Engineer: The residue that catches my eye is a lysine right behind the last zinc-binding cysteine. What are we working with?

Analyst: The target is a bacterial zinc finger CHC2-type domain-containing protein; such domains are best known from DNA primases. The binder is an antibody Fv, and residues are numbered sequentially along each chain.

Target: MSLYFPAVWLDELRERADIIQVISAYVSLKKRGSKYVGLCPFHNEKTASFTVDADKQLYYCFGCKAGGSVIQFVMDIERMDFQEATKYLAEQFNIPLPKAQTPHPDELKRKSK

Starting design: VH: EVQLVQSGAEVKKPGASVKVSCKASGYTFTDSYSHWVRQAPGQGLEWMGRIRIKYVYINYAQKFQGRVTMTRDTSISTAYMELSRLRSDDTAVYYCARFTPDYWGQGTLVTVSS VL: QSVLTQPPSVSEAPRQRVTISCSGSSSDNNLIGLHWYQQLPGKAPKLLIYYNDKRDAGVSDRFSGSKSGTSASLAISGLQSEDEADYYCAALDEYLGAWVFGGGTKLTVL

Backbone model:
Amino acid sequence: MSLYFPAVWLDELRERADIIQVISAYVSLKKRGSKYVGLCPFHNEKTASFTVDADKQLYYCFGCKAGGSVIQFVMDIERMDFQEATKYLAEQFNIPLPKAQTPHPDELKRKSK
Amino acid sequence: EVQLVQSGAEVKKPGASVKVSCKASGYTFTDSYSHWVRQAPGQGLEWMGRIRIKYVYINYAQKFQGRVTMTRDTSISTAYMELSRLRSDDTAVYYCARFTPDYWGQGTLVTVSS
Amino acid sequence: QSVLTQPPSVSEAPRQRVTISCSGSSSDNNLIGLHWYQQLPGKAPKLLIYYNDKRDAGVSDRFSGSKSGTSASLAISGLQSEDEADYYCAALDEYLGAWVFGGGTKLTVL
Repeated sequence: MSLYFPAVWLDELRERADIIQVISAYVSLKKRGSKYVGLCPFHNEKTASFTVDADKQLYYCFGCKAGGSVIQFVMDIERMDFQEATKYLAEQFNIPLPKAQTPHPDELKRKSK
Repeated sequence: EVQLVQSGAEVKKPGASVKVSCKASGYTFTDSYSHWVRQAPGQGLEWMGRIRIKYVYINYAQKFQGRVTMTRDTSISTAYMELSRLRSDDTAVYYCARFTPDYWGQGTLVTVSS
Repeated sequence: QSVLTQPPSVSEAPRQRVTISCSGSSSDNNLIGLHWYQQLPGKAPKLLIYYNDKRDAGVSDRFSGSKSGTSASLAISGLQSEDEADYYCAALDEYLGAWVFGGGTKLTVL
């Protein structure tokens, strides 16, 4: 079943899937001023450079420059594509999936491996 | 010192393929993405795709889907981009870049002429 | 098919301040983060700003970035002749997993 994710629905998902809550399942975060900091899960380091900005709902690593939204984090950490990561987050936050009435044009394309 | 060193310039005929290499040093190659971006003469930057090195997780730009292949060899810290069925409008400088992207290679000129 | 629109050129006198705009369409709600690159003539691009307002290591504090909604700006203060370059914005289309570059802006320092 191909799912179309309307922009309004994606915005709600991003608001409800709080990035601190999601990332805390993978990274031990400590509050440092206005940000949360921990060891990057994407590269080896001994000094914490992985930063999460709760206000902007973005993460970034000063060491390896990995970064993005909560959806991108799940894509990278769980090795999922956008649809898989989005469904994963919807399930975790009990967000009903949208009905598949208008297929997104990009859902007809195959991902390269 | 981070370095990305690309293979040399190439001249190709329409219909051929080209494979550009990008050798990385100064960081842990397997912890990163490698991006490929091209720039036609007098034109802007055009993203072609990226490969997550450790897991071989690839995103191609729609325009190049079916013609581009991105691979890597972790034993020599080298990423590759291969573009097939070349056309004259594929003439460009092809760049590799790491991570977000933050560091870029020197570029490889590929000229496609009949 | 996300698009980032930049003015083709801007110019300003030495020691002054210039801003370069970068705008996404209202239909591009999937665009997140905003990077800025400097490309000197004949050279590869160099990252200046990542994720809207973070300066890369070694980048002068004369460079700053900001973003509000689908609009972003790169500001360069204290203009110097070596700032003459092409400047590109870039963002991730999160739905496609694809990066998008703006068309570029040529900066001339008069």

That lysine is Lys65. In the starting model, H:Asp102 and L:Asp56 both form salt bridges with it. Every structure here, and every verdict on binding, is computed; nothing has been measured.

Engineer: The first mutant combines H:F99L, H:T100G, L:Y95F and L:L96Y. What do the old residues touch?

Analyst: H:Phe99 sits against Cys64 and H:Thr100 against Lys65. L:Tyr95 packs on Phe82 and His104 and hydrogen-bonds Glu107, while L:Leu96 lies on Asp106. The mutant is predicted to weaken binding, so the start stays the best design so far. Its modelled pose is too uncertain to show new contacts, and the four replacements can't be separated.

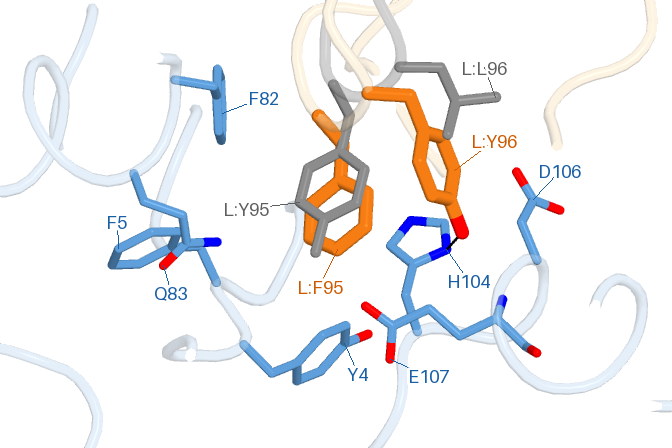
Close-up of L:Y95F and L:L96Y, with old side chains gray, new ones orange and target residues Tyr4, Phe5, Phe82, Gln83, His104, Asp106 and Glu107 blue. Here and below, any dashes link polar atoms that lie close in one sampled model; a bond that most other predictions lack is treated as absent in the text.

Engineer: Next is H:Y55D alone. The tyrosine, in CDR-H2, stacks on Arg79. What does aspartate do there?

Analyst: This replacement is predicted to improve binding, and it is carried forward. H:Asp55 forms a salt bridge with Arg79, probably because opposite charges attract. Nearby, H:Arg50 gains a salt bridge with Asp76 and H:Arg52 a hydrogen bond to that residue's backbone, though H:Tyr33 loses its own bond to Asp76.

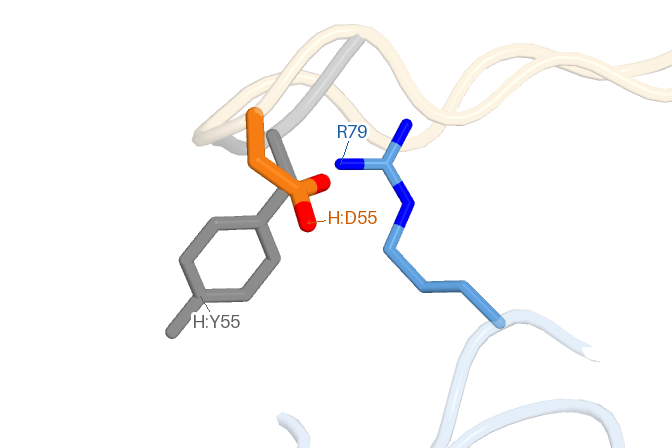
Close-up of H:Y55D, the old binder laid onto the new pose, with target residue Arg79.

Engineer: On that design, L:G97N changes a CDR-L3 glycine that only grazes Met75. Does a side chain matter here?

Analyst: The mutant scores above the best design so far in predicted binding and takes its place. L:Asn97 hydrogen-bonds Gln72 and packs on Met75. A polar side chain where glycine has none likely accounts for the added contact. In CDR-L1, L:Asn29 also gains contacts with Ala7, and L:Asn30 a hydrogen bond to Arg14.

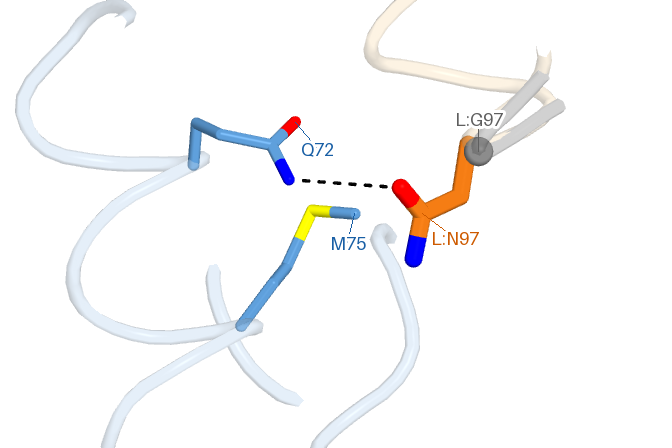
Close-up of L:G97N with target residues Gln72 and Met75.

Engineer: Then H:D31V, in CDR-H1. The aspartate lies on His43 and Asn44 and hydrogen-bonds Asn44. Can valine stand in?

Analyst: Predicted binding falls far below the best design so far, which stays as it was. H:Val31 still packs on both residues, but its side chain cannot hydrogen-bond, which may explain part of the drop. L:Asn29 also loses its contacts with Ala7.

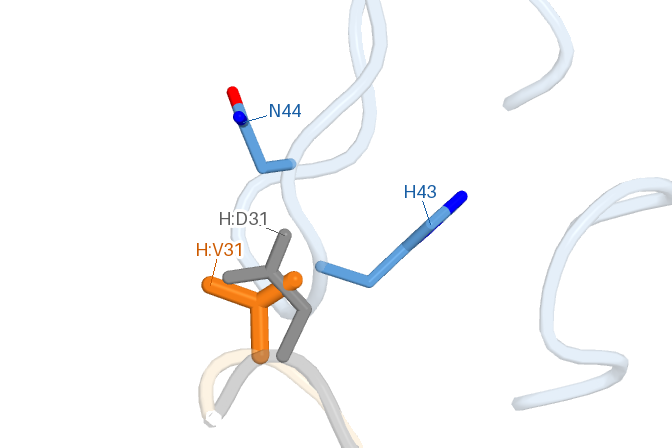
Close-up of H:D31V with target residues His43 and Asn44.

Engineer: H:D55Y puts tyrosine back at position 55, where the aspartate has a salt bridge and a backbone hydrogen bond to Arg79. How does it compare now?

Analyst: It is predicted to weaken binding greatly, and it is dropped. H:Tyr55 packs on Arg79 and hydrogen-bonds it, but carries no charge to pair with the arginine. The salt bridge between H:Arg50 and Asp76 disappears too, while L:Asp53 gains one with Lys56.

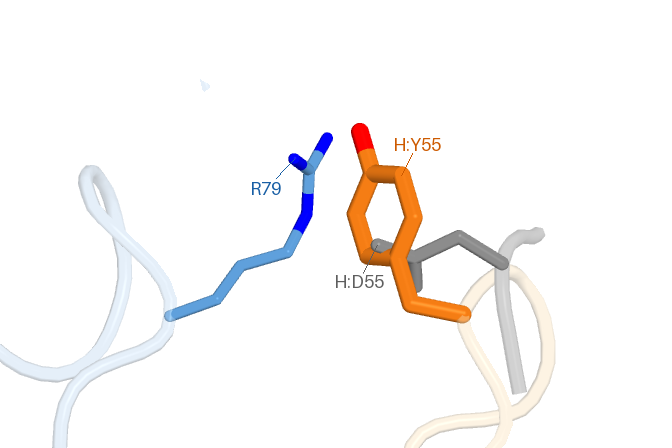
Close-up of H:D55Y with target residue Arg79.

Engineer: H:Y33F removes only a hydroxyl, from a CDR-H1 tyrosine lightly touching Phe42 and Asp76. Does it register?

Analyst: Hardly: predicted binding is about unchanged, and the mutant is not adopted. H:Phe33 makes no steady contact with the target. The tyrosine was contributing little, so there was probably little to lose.

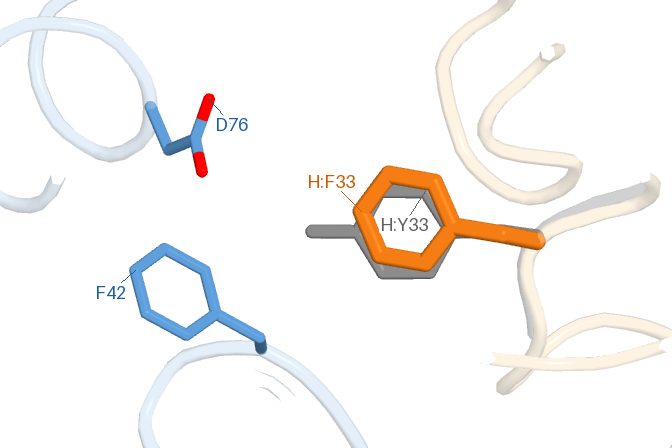
Close-up of H:Y33F with target residues Phe42 and Asp76.

Engineer: Back to Lys65. L:D56W replaces the CDR-L2 aspartate that forms a salt bridge with it. Is a large aromatic a fair exchange?

Analyst: Not by these predictions, which put the mutant far below the best design so far. L:Trp56 packs on Lys65 but cannot offer the negative charge, a likely part of the loss. H:Asp102 and L:Leu47 also stop packing on that lysine.

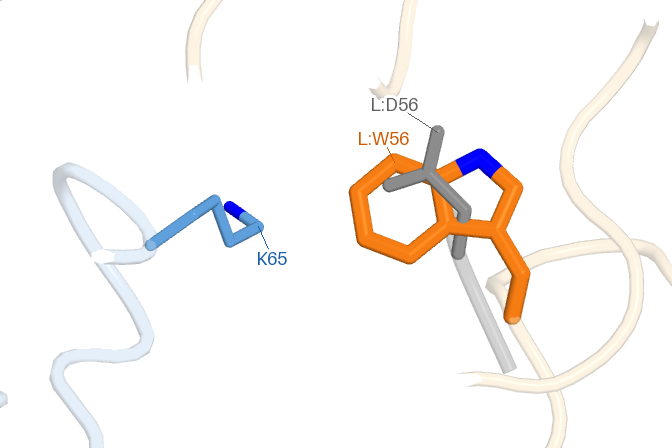
Close-up of L:D56W with target residue Lys65.

Engineer: Now four heavy-chain replacements together: H:Y33W, H:Y57D, H:F99Y and H:T100S. What is each starting from?

Analyst: H:Tyr33 barely reaches Phe42 and Asp76. H:Tyr57 packs on Asp76 and Arg79 and hydrogen-bonds the backbone of Met75. H:Phe99 covers Cys64, and H:Thr100 lies on Lys65. The combination is predicted to strengthen binding and becomes the best design so far. H:Trp33 now packs on Phe42 and Asp76, H:Asp57 forms a salt bridge with Arg79, H:Tyr99 keeps to Cys64, and H:Ser100 adds a hydrogen bond to the backbone of Lys65. More aromatic surface and another acid beside an arginine are plausible reasons, but this mutant can't say which replacement matters.

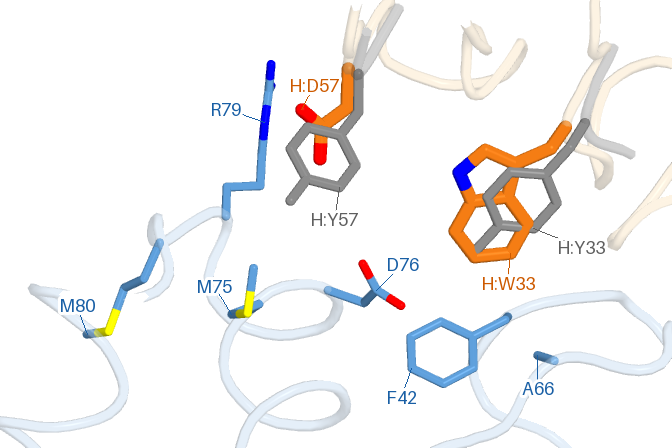
Close-up of H:Y57D and H:Y33W with target residues Phe42, Ala66, Met75, Asp76, Arg79 and Met80.

Engineer: L:E94M is next, in CDR-L3. The glutamate has a salt bridge with Arg14, hydrogen bonds to Ser69, and packing on Ser69, Gln72 and Phe82. Can methionine cover that?

Analyst: The replacement is predicted to impair binding severely, so it goes no further. No reliable pose emerges to show what L:Met94 touches. Methionine is uncharged, so it can't keep the salt bridge with Arg14.

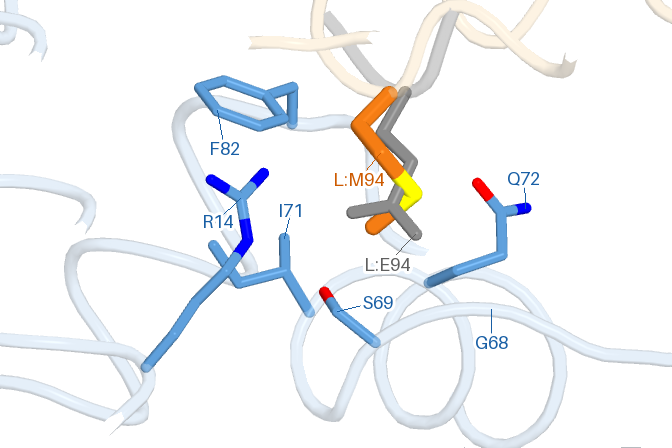
Close-up of L:E94M, laid onto the earlier design's pose, with target residues Arg14, Gly68, Ser69, Ile71, Gln72 and Phe82.

Engineer: Another group: H:Y99F, H:S100W, H:D102L and L:D28Y. What is at stake?

Analyst: H:Tyr99 packs on Cys64, H:Ser100 packs on Lys65 and hydrogen-bonds its backbone, and H:Asp102 holds a salt bridge with Lys65. L:Asp28 has no steady contact. Together the changes score far below the best design so far in predicted binding. The new contacts can't be read with confidence. Losing the acid at H:102 could hurt beside a lysine, but the group hides each share.

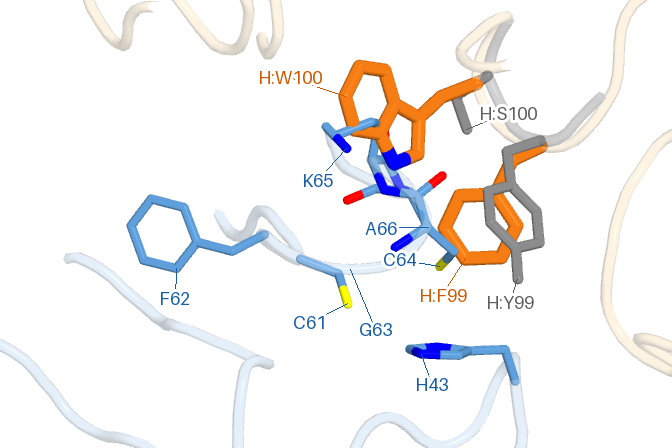
Close-up of H:Y99F and H:S100W, laid onto the earlier design's pose, with target residues His43, Cys61, Phe62, Gly63, Cys64, Lys65 and Ala66.

Engineer: H:W33Y tests position 33 by itself. The tryptophan packs on Phe42 and Asp76. Does tyrosine do as well?

Analyst: It is predicted to weaken binding, and the tryptophan stays. H:Tyr33 only brushes Asp76 and loses Phe42, perhaps because its ring system is smaller. So within the earlier group of four, tryptophan does appear to help.

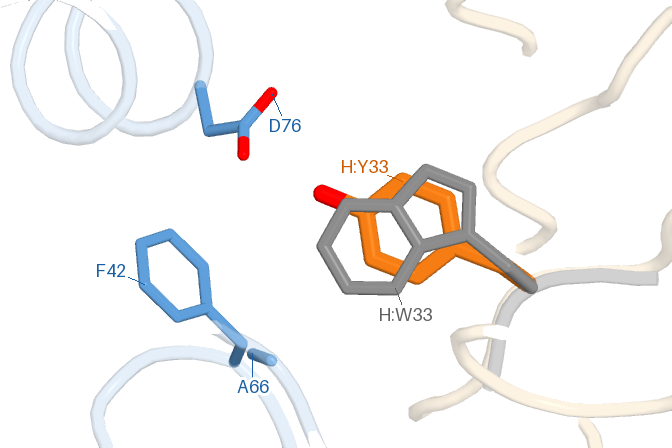
Close-up of H:W33Y with target residues Phe42, Ala66 and Asp76.

Engineer: The next mutant carries H:W33H, L:N29D, L:I32T and L:Y51Q. What do the light-chain residues do beforehand?

Analyst: L:Asn29 contacts Ala7, Asp11 and Arg14, and L:Ile32 packs on Gly68. L:Tyr51 packs on Tyr60, Ala66 and Gly67, with hydrogen bonds to the backbone of Lys65 and Gly67. H:Trp33 is as before. Predicted binding drops far below the best design so far. The pose shifts: H:His33 has no steady contact, L:Asp29 and L:Thr32 barely reach the target, and L:Gln51 keeps only Tyr60 and the Lys65 backbone. Smaller side chains at three positions may cover less surface, but no single replacement can be blamed.

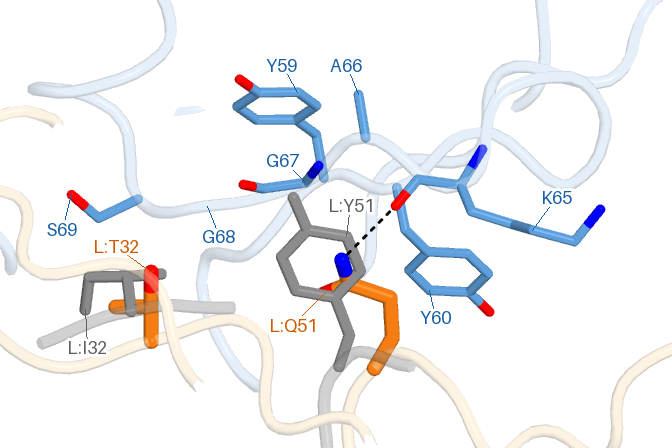
Close-up of L:Y51Q and L:I32T with target residues Tyr59, Tyr60, Lys65, Ala66, Gly67, Gly68 and Ser69.

Engineer: L:L92F enlarges a CDR-L3 leucine that packs on Gln72. Is bigger better?

Analyst: The prediction is weaker binding, so leucine remains. L:Phe92 still packs on Gln72, but L:Asn30 loses Arg14, and L:Glu94 loses its packing on Gln72 and its bond to the Ser69 backbone. The bulkier ring may disturb these neighbors.

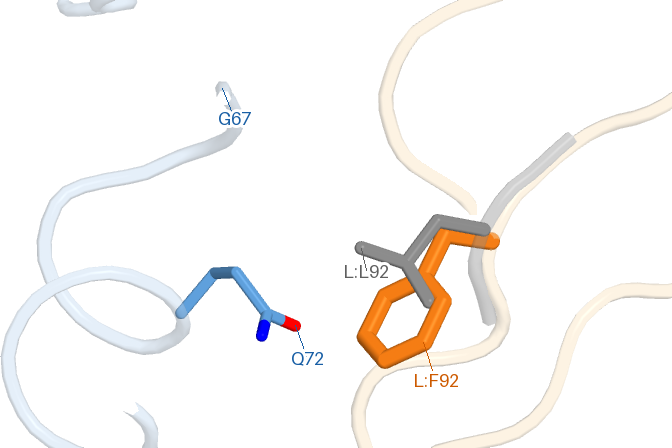
Close-up of L:L92F with target residues Gly67 and Gln72.

Engineer: Four light-chain replacements now: L:S27T, L:D56W, L:E94L and L:L96W. Which old contacts are involved?

Analyst: L:Asp56 pairs with Lys65, and L:Glu94 binds Arg14 and Ser69 while packing on Gln72 and Phe82. L:Ser27 barely meets Ala7, and L:Leu96 has no steady contact. The mutant is predicted to impair binding strongly and is set aside. Its pose is too unsure to interpret. Removing two acids that face basic residues is a reasonable suspect, though the group cannot prove it.

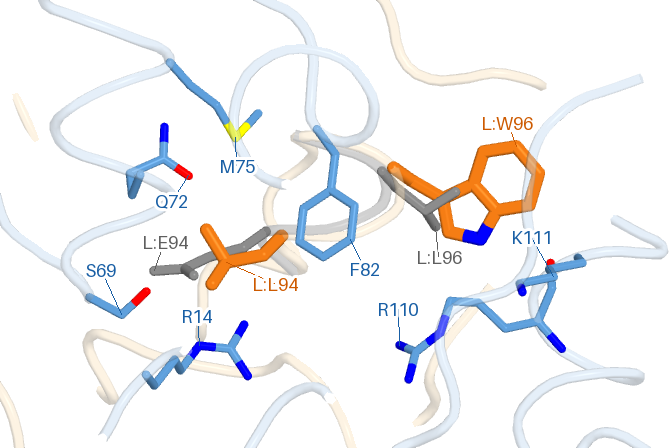
Close-up of L:E94L and L:L96W, laid onto the earlier design's pose, with target residues Arg14, Ser69, Gln72, Met75, Phe82, Arg110 and Lys111.

Engineer: H:S100Y changes the serine that packs on Lys65 and hydrogen-bonds its backbone. Could tyrosine reach further?

Analyst: It does reach further, packing on Lys65 and Ala66 and hydrogen-bonding Asp76, yet predicted binding is far weaker and serine is kept. The Lys65 backbone bond is gone, as are L:Asn29's bond to Asp11 and L:Asn30's to Arg14. Tyrosine's bulk may cost more than its new contacts return.

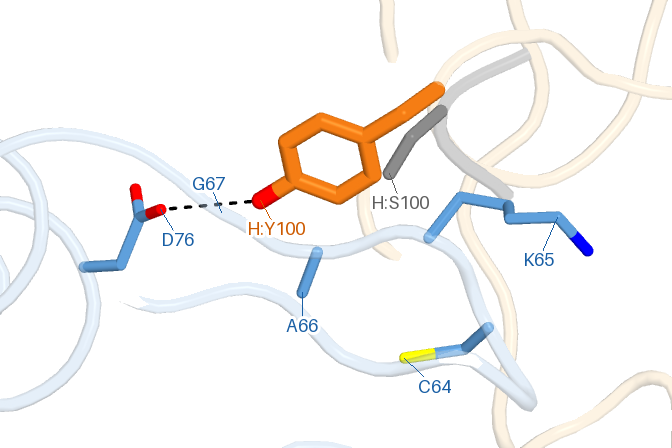
Close-up of H:S100Y with target residues Cys64, Lys65, Ala66, Gly67 and Asp76.

Engineer: And L:D93G, at a CDR-L3 aspartate with no steady target contact?

Analyst: It scores far below the best design so far in predicted binding, which therefore stands. The pose is uncertain, and the old contacts offer no explanation.

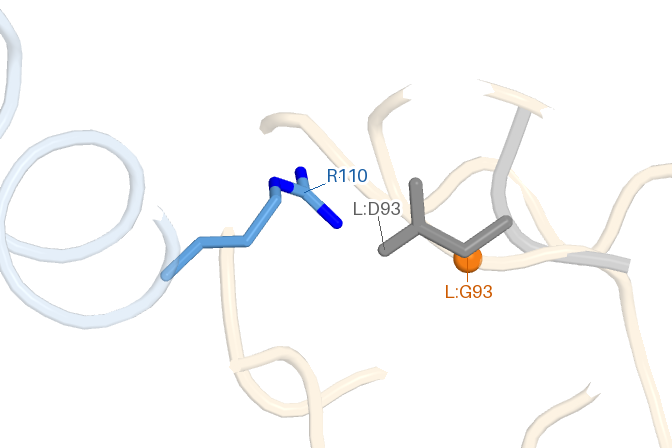
Close-up of L:D93G, laid onto the earlier design's pose, with target residue Arg110.

Engineer: Which design is the overall best, then?

Analyst: The one combining H:Y33W, H:Y55D, H:Y57D, H:F99Y, H:T100S and L:G97N. It is predicted to bind far better than the start, with a confident modelled interface.

Final design: VH: EVQLVQSGAEVKKPGASVKVSCKASGYTFTDSWSHWVRQAPGQGLEWMGRIRIKDVDINYAQKFQGRVTMTRDTSISTAYMELSRLRSDDTAVYYCARYSPDYWGQGTLVTVSS VL: QSVLTQPPSVSEAPRQRVTISCSGSSSDNNLIGLHWYQQLPGKAPKLLIYYNDKRDAGVSDRFSGSKSGTSASLAISGLQSEDEADYYCAALDEYLNAWVFGGGTKLTVL

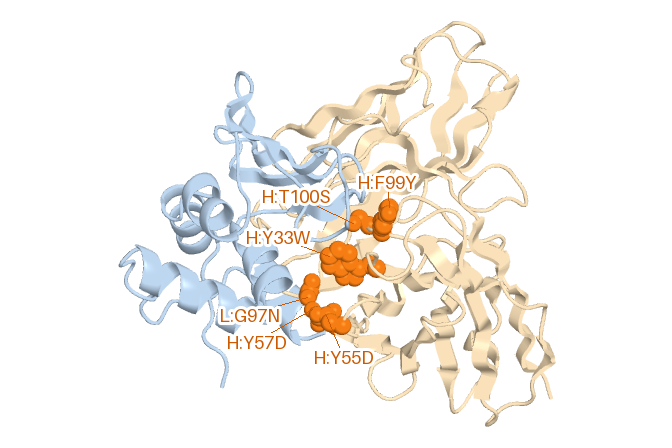
The whole final complex, target pale blue and binder pale orange, with side chains that differ from the start as orange spheres.

Engineer: What does this target want from a binder?

Analyst: The predictions favor acids facing its basic residues. L:Asp56 suits Lys65, L:Glu94 suits Arg14, and H:Asp55 suits Arg79; each fares much worse when replaced alone by an uncharged residue. H:Asp57 and H:Asp102 fit the pattern but were changed only within groups. H:Asp31 is favored over valine beside Asn44.

Size matters as well. Tryptophan is favored over tyrosine at H:33, against Phe42 and Asp76. Small, polar serine suits H:100 beside Lys65, where tyrosine does badly, and leucine beats phenylalanine at L:92. Asparagine at L:97 is favored over glycine, reaching Gln72 and Met75. The best residue at H:99 remains unresolved, because it changed only in company.

What to avoid is trading an acid for a neutral side chain, even one that still packs, or adding bulk at H:100, L:56 or L:92. L:Asp93 is also best left alone, for reasons the contacts don't reveal.